Designing a minibinder against an actinomycete ferredoxin

The target is a ferredoxin from Actinomycetes, a member of a family of small iron-sulfur electron carriers. The binder is a helical protein of 94 residues.

Target sequence: MKIEVDTGRCCSSGMCAMTAPQVFDQSEDDGTVVLLDPVPAGEDHAAVLEAAEMCPSGAITVVDVPGGVGTAGPRPSADAGEEGR

Starting binder sequence: SPPYKHLKLIKRMLEKNNVDIREFLKYMKDVEFELWDLVQEVENEEELEKVIEFAEEKAKEILKALNVDDPEDFEVLKEHLIFVIYNMRRIKLQ

Predicted starting complex, target first:
């Protein structure tokens, strides 16, 4: 699992840091997300996925998820149609 | 600029009142998604003020549901949600 953050899209709620404190922190300067561990260990994966799901603005992207595609972003191929971007 | 302290104050509130953090996070997810949707439709300051009023009412509802009745704790959660609203508006306007 690999994590990317876009601080420009962060609403500074700090909820990701409360959800996955081993992986995310909140900046003391402006409250934006700080990525502590961009490649978390397996025991943190569920909390990371939950943290990404809490973010309505899409500041957290999870890629390289075992057994599938990341939990955020468009599907690369879709016979079910375009899901949007 | 001064250090951002909202999250630390929220954590202290949760500990002081023995609030289950996972229950709190469920309420926060719901309200922040609602705020995000409302902010996307804001076109003027009057509409922004309505979103802020909605957030204030939600803060009361959340703390009532969590059995938190300290007015200082209400101010902490309220100010946090208002800060989140302004950041959501900043993101929309980018």
């Amino acid at each position: 699992m690999k994590i990317e953050v876009d601080t420009g899209r962060c609403c500074s709620s700090g909820m990701c840091a409360m959800t996955a404190p081993q992986v995310f922190d909140q900046s003391e300067d402006d409250g934006t997300v700080v990525l502590l561990d961009p490649v978390p260990a397996g025991e943190d994966h569920a909390a990371v996925l939950e943290a990404a799901e809490m973010c309505p603005s899409g500041a957290i992207t999870v890629v390289d998820v075992p057994g599938g595609v990341g939990t955020a972003g468009p599907r690369p191929s879709a016979d079910a149609g375009e899901e949007g971007r | 600029s001064p250090p951002y302290k909202h999250l630390k104050l929220i954590k202290r509130m949760l500990e002081k009142n023995n609030v289950d953090i996972r229950e709190f996070l469920k309420y926060m997810k719901d309200v922040e998604f609602e705020l995000w949707d409302l902010v996307q439709e804001v076109e003027n300051e009057e509409e922004l003020e309505k979103v802020i009023e909605f957030a204030e009412e939600k803060a009361k509802e959340i703390l009532k549901a969590l059995n938190v009745d300290d007015p200082e704790d209400f101010e902490v959660l309220k100010e946090h949600l208002i800060f989140v609203i302004y950041n959501m508006r900043r993101i929309k306007l980018q």

The target's site centres on a loop, C10 to G14, and the neighbouring helix bearing M15 and M18. On one side lie Q26 and the acidic E28 to D30; on the other lie E53, M54, P56 and S57. The binder meets it with helices 1, 2 and 4.

Nothing here comes from experiment: all structures and binding effects are computational predictions. Each variant is built on and compared with the working design, the best so far, and replaces it only if it does better.

1. In which direction does L7E/I10Y/R22Q shift affinity? Result: Downward; predicted affinity drops. Binder L7 lies against the target's G14, M18 and Q26. E7 hydrogen-bonds with Q26 but brings a negative charge near target D25, while Q22 gives up a salt bridge to target E50. Both may cost more than Y10 gains by reaching target M15.

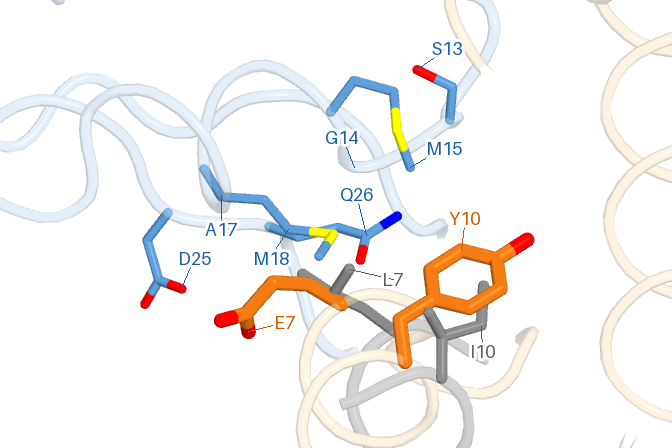
L7E and I10Y near target M15, M18, D25 and Q26, with old side chains gray, new ones orange and target residues blue. The close-ups each come from a single predicted structure, whose polar contacts are dashed; the discussion ignores those that don't recur across predictions.

2. Is binding increased, decreased or unchanged by F24R/F33L? Result: Greatly decreased, by prediction. Binder F24 covers target M15 and M18, whereas R24 finds no lasting partner. L33 keeps target P56 but loses M54 and C55. Removing both rings probably leaves these nonpolar surfaces poorly covered.

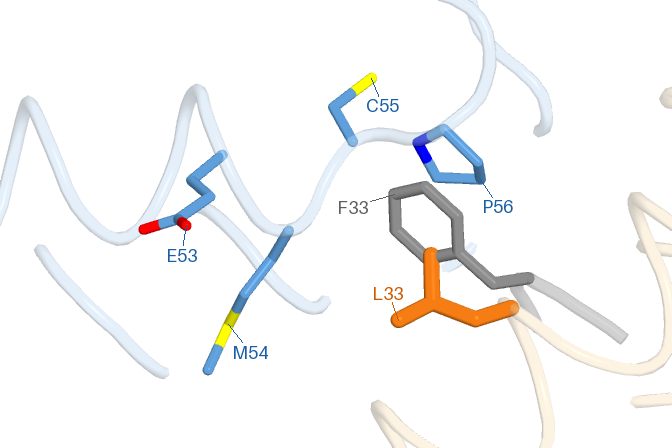
F33L beside target M54, C55 and P56.

3. Is L7M/W36I an upgrade or a downgrade? Result: A predicted downgrade. M7 retains leucine's partners, and the smaller I36 still meets target P56 and S57. Elsewhere, binder I10 leaves target M18 and binder R90 loses its hydrogen bond to target G8, so the cost may be indirect.

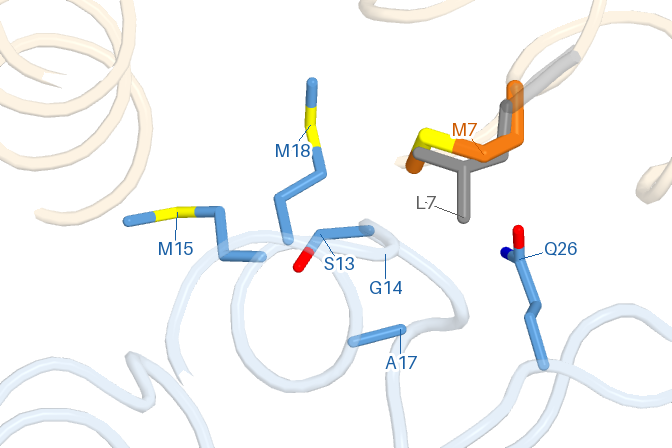
L7M near target G14, M18 and Q26.

4. Should I91V bind worse than the working design? Result: No, it is expected to bind better, and it is carried forward. In helix 4, valine stays against target R9 and C11 but lets go of C10, while binder V84 leaves target C11. Lost contacts do not explain a gain; perhaps the shorter side chain fits this loop more easily.

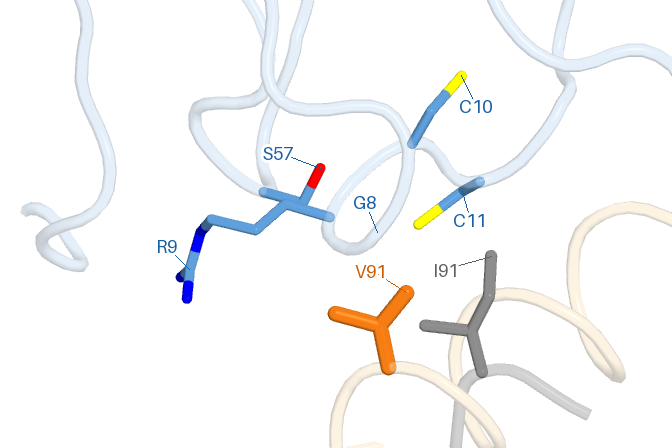
I91V beside target R9, C10 and C11.

5. What does F33W/H80K/V91H do to binding? Result: Decline, and a large one in the prediction. W33 hydrogen-bonds to the target backbone at E53, H91 does so at G8 and C10, and K80 reaches target M15. However, binder Y4 loses its hold on target Q26 and E28, and binder R90 its bond to G8. The new residues may fit only by disturbing other contacts.

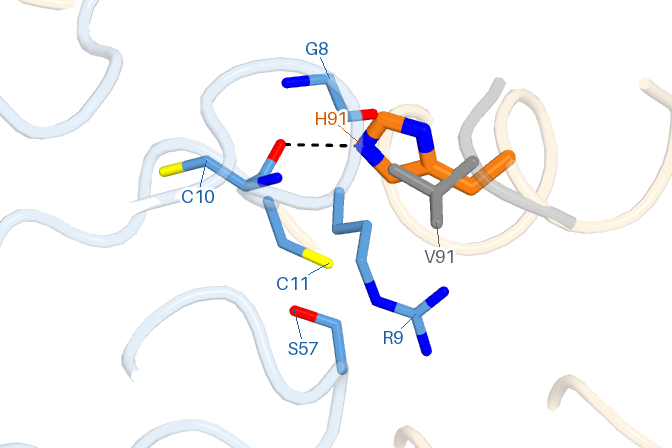
V91H beside target G8 to C11.

6. How is the effect of W36Y/N87V best characterised? Result: Strongly unfavourable; modelled binding suffers. Binder W36 now spans target C11, P56 and S57, but tyrosine misses C11. Although V87 adds target S12, binder R90 loses its backbone partners and V91 leaves C11, suggesting a looser grip on the cysteine loop.

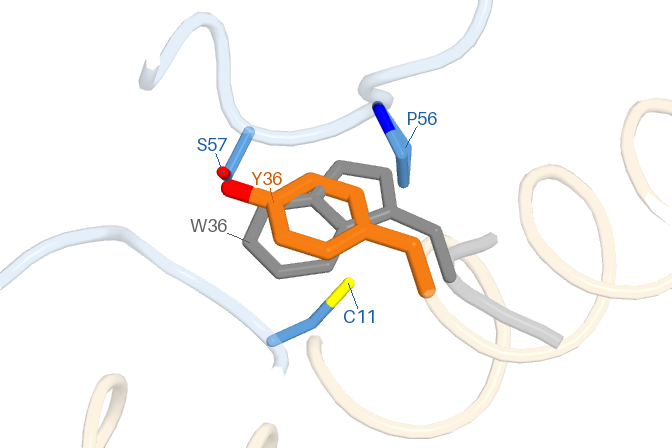
W36Y near target C11, P56 and S57.

7. Which way does K29G/V91L move affinity? Result: Downward; computed affinity falls. G29 all but loses lysine's contact with target M54, and glycine tends to destabilise helices. L91 keeps valine's partners, but binder R90 and Q94 both lose hydrogen bonds to target G8. Either change could be responsible.

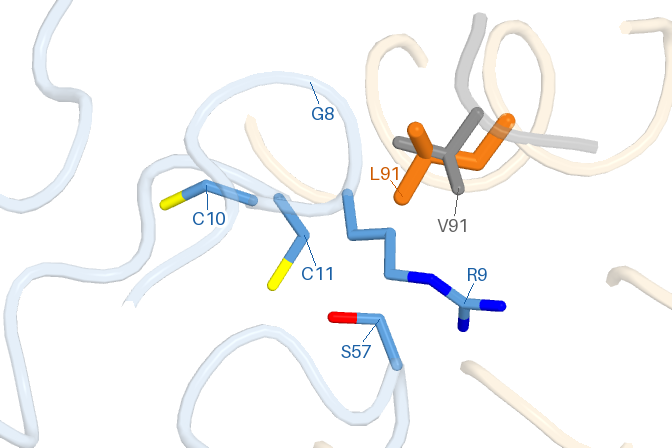
V91L beside target R9 and C11.

8. Does L7I/L25F increase binding, decrease it or leave it unchanged? Result: Predicted binding is decreased. F25 meets the same target residues as leucine, but I7, branched closer to the backbone, no longer reaches target Q26. Binder Y4 and K8 also lose polar links to target E28, suggesting that helix 1 sits less well.

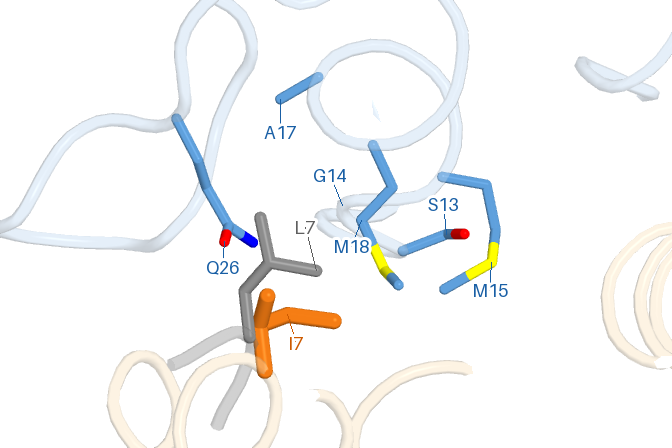
L7I near target G14, M18 and Q26.

9. Is Y4T/F33H/F83Y an upgrade or a downgrade? Result: A predicted upgrade, and all three changes join the working design. The smaller T4 rests on target Q26 and E28, while binder P3 takes over contact with D30. H33 leaves target M54 but keeps P56 and hydrogen-bonds to the E53 backbone. Y83 stays on target S12. No single change can be credited, and W33 makes the same bond in a losing variant.

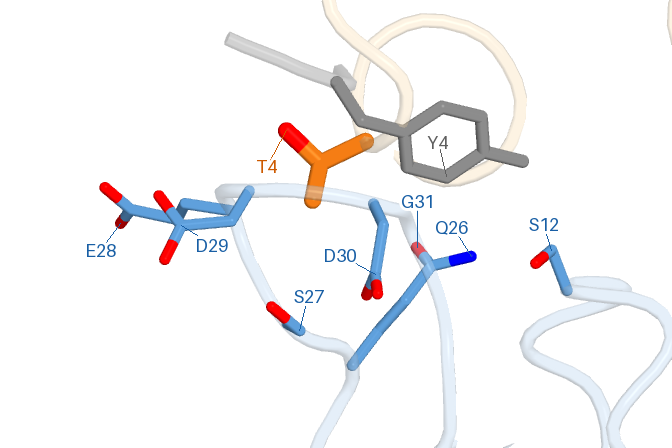
Y4T near target Q26, E28, D30 and G31.

10. Should P3E/R22N/W36V bind worse than the working design? Result: Yes, far worse by prediction. E3 places a negative charge against target D29 and D30, and V36 keeps only P56 of tryptophan's target partners. These look likelier causes than binder position 22, where neither residue holds a stable contact here.

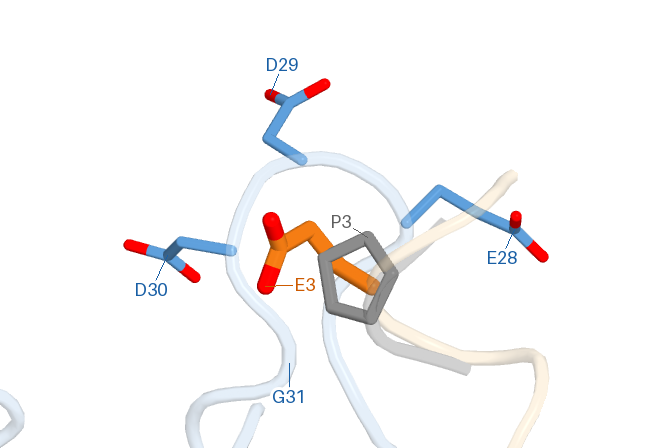
P3E beside target E28 to G31.

11. What verdict describes binding after L25H/M88V/R90L? Result: Decline, computed to be steep. The more polar H25 trades target M15 for M54, and the shorter V88 scarcely reaches target C11. L90 cannot replace arginine's hydrogen bond to the target's C10 backbone. Binder W36 and V91 also leave C11, so the loop's loss of support probably matters.

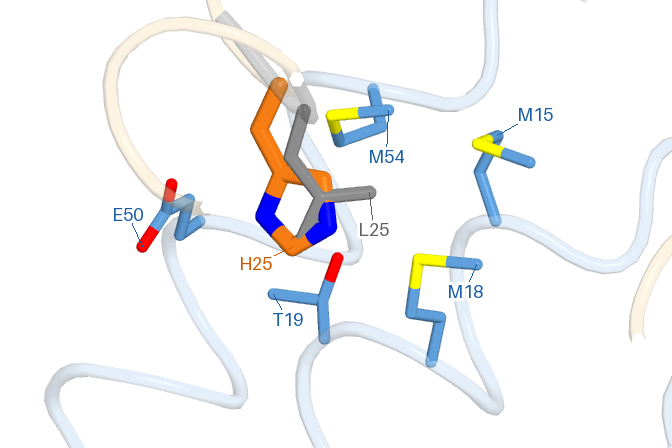
L25H near target M15, M18, T19 and M54.

12. What is the effect of E32I/Q94M? Result: Unfavourable; predicted binding suffers. I32 swaps a hydrogen bond to target S13 for nonpolar contact with M15 and P56, while M94 settles against target G8. The added packing apparently fails to repay the loss of a polar partner for the serine.

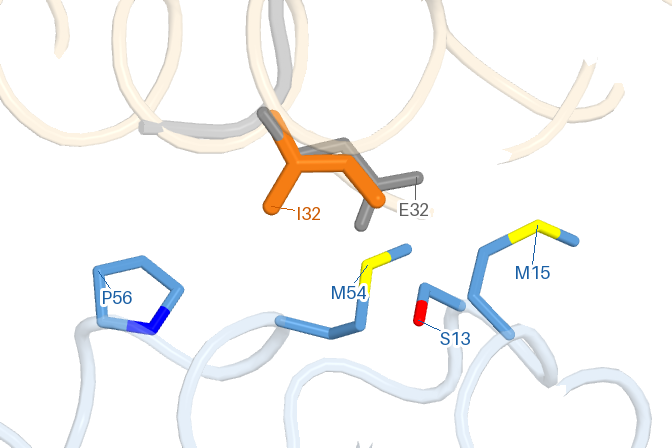
E32I near target S13, M15 and P56.

13. In which direction does R22H/W36I shift affinity? Result: Sharply downward in the model. H22, like the arginine it replaces, has no firm partner. I36 retains target P56 but loses C11 and S57, and binder V91 also leaves C11. Isoleucine seems too small to bridge the two target loops.

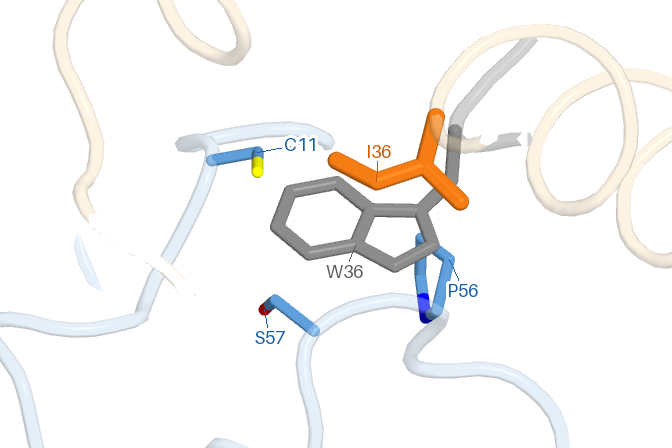
W36I near target C11, P56 and S57.

14. Is binding increased, decreased or unchanged by P3L? Result: Decreased, by a wide predicted margin. Binder P3 rests on target D30, whereas leucine meets S12 instead. This lone change shows that the position matters, perhaps because compact, rigid proline both starts helix 1 and fits the acidic turn.

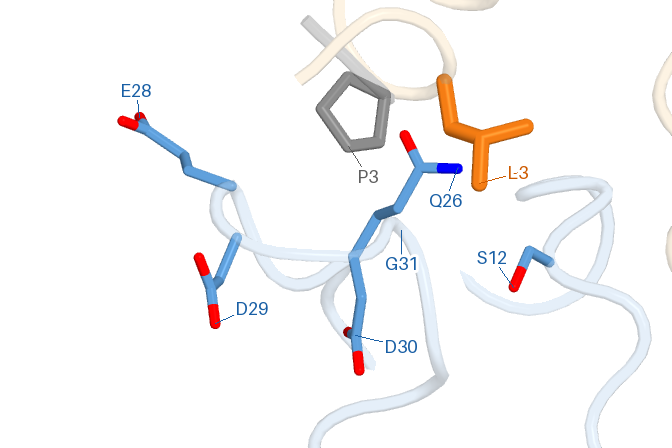
P3L near target S12 and D30.

15. Is E32P/R90L/Q94L an upgrade or a downgrade? Result: A major predicted downgrade. P32 and L90 give up hydrogen bonds to target S13 and C10, while L94, like glutamine, only grazes target G8. Proline may also distort helix 2, which would fit binder K29 losing target E53 and M54.

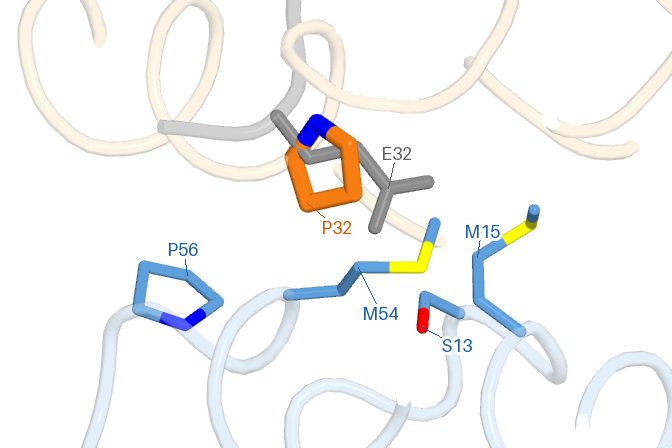
E32P near target S13 and P56.

16. Should E32I/Y83N bind worse than the working design? Result: Yes, it is expected to bind worse. I32 again exchanges the bond to target S13 for packing on M15 and P56. The shorter N83 loses the ring's contact with target S12, so both serines are probably less well served.

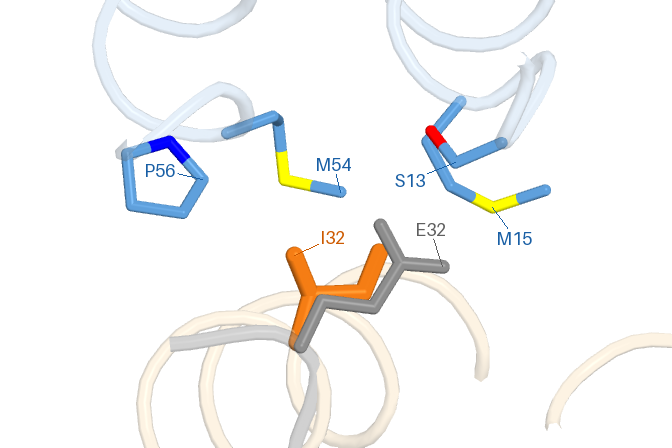
E32I beside target S13, M15 and P56.

17. What follows for binding from L7F/L14W/K29L? Result: Decline, predicted to be large. F7 adds target S13 to leucine's partners, and W14 remains at the fringe of target M18. L29 still touches target E53 but cannot form lysine's salt bridge, and binder W36 leaves target C11. Lost charge pairing and crowding by the rings are both plausible causes.

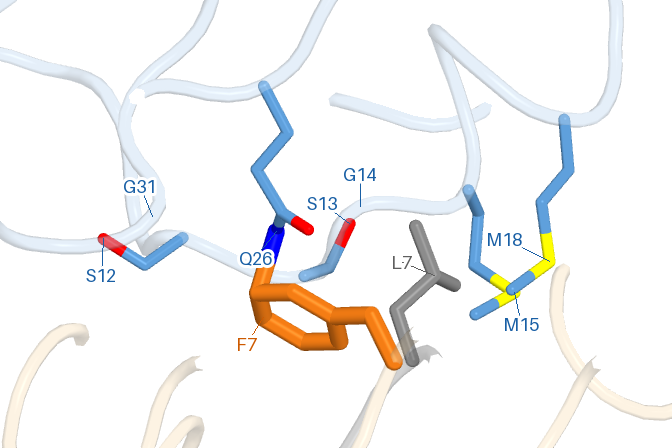
L7F near target S13, G14, M18 and Q26.

18. How does P3Q/F24P affect binding? Result: Very unfavourably, according to the prediction. Q3 touches target S12 and hydrogen-bonds to the D30 backbone, but P24 loses phenylalanine's contact with target M18, and binder L25 leaves M15. Removing proline from a helix start and adding one within a helix may both do harm.

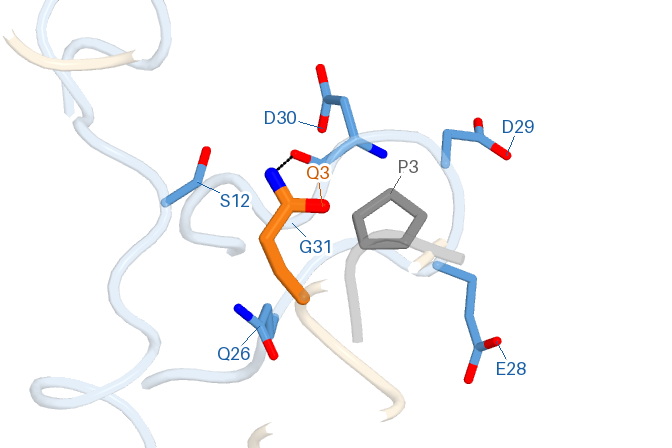
P3Q near target S12 and D30.

19. Which way does K78R/H80Y move affinity? Result: Upward; predicted affinity rises, and both changes are kept. Binder position 78 makes no lasting target contact either way. Y80 hydrogen-bonds to the target's S13 backbone and extends to M15, while binder Y83 gains a bond to the S12 backbone. Tyrosine is the likelier contributor, though it is not isolated. K80 makes similar contacts in a losing variant, so the ring's shape may count.

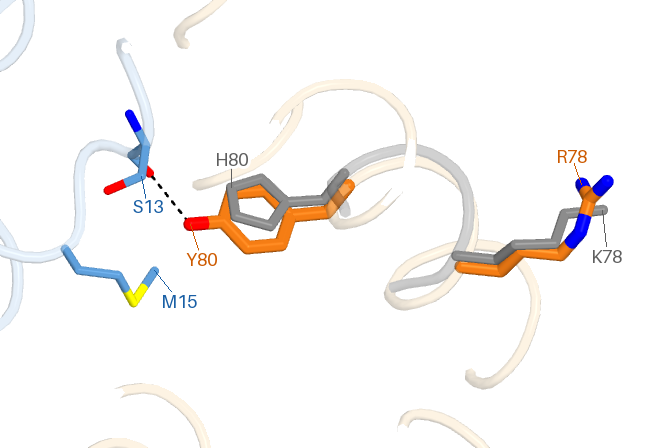
H80Y and K78R, with target S13 and M15.

The best design overall carries Y4T/F33H/K78R/H80Y/F83Y/I91V. It is predicted to bind far better than the starting binder, and its modelled interface is a confident one.

Final binder sequence: SPPTKHLKLIKRMLEKNNVDIREFLKYMKDVEHELWDLVQEVENEEELEKVIEFAEEKAKEILKALNVDDPEDFEVLREYLIYVIYNMRRVKLQ

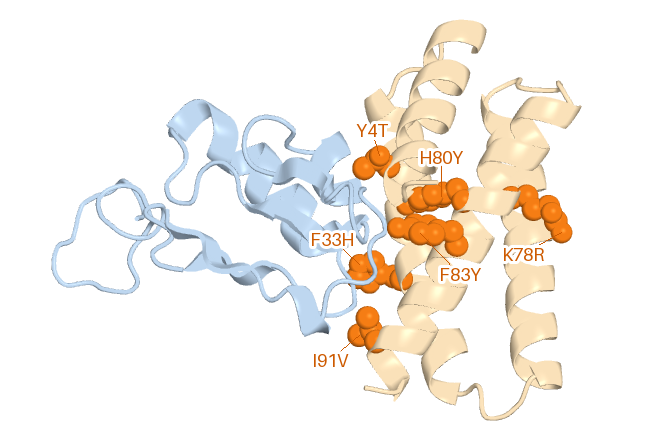
The whole final complex, with the target pale blue, the binder pale orange and side chains that differ from the start as orange spheres.

What does this target want from a binder? Only I91V and P3L are tested alone, so most preferences are inferred from combined changes. The predictions favour nonpolar cover for target M15 and M18, supplied by binder L7, F24, L25 and M28. They favour a broad tryptophan at binder position 36, bridging target C11, P56 and S57, with M88 and a small V91 also against C11.

Around the target's cysteine loop, the predictions favour hydrogen-bonding side chains: binder E32 and Y80 for S13, Y83 for S12, and R90 for the C10 backbone. At the edges, they favour a compact P3 and T4 beside the target's acidic turn, and K29 and H33 facing target E53.

They disfavour acidic residues near target D25, D29 and D30, smaller residues at binder position 36, and proline or glycine within helix 2. Trading hydrogen bonds or salt bridges for nonpolar bulk also fares poorly in the models, even when it adds new contacts.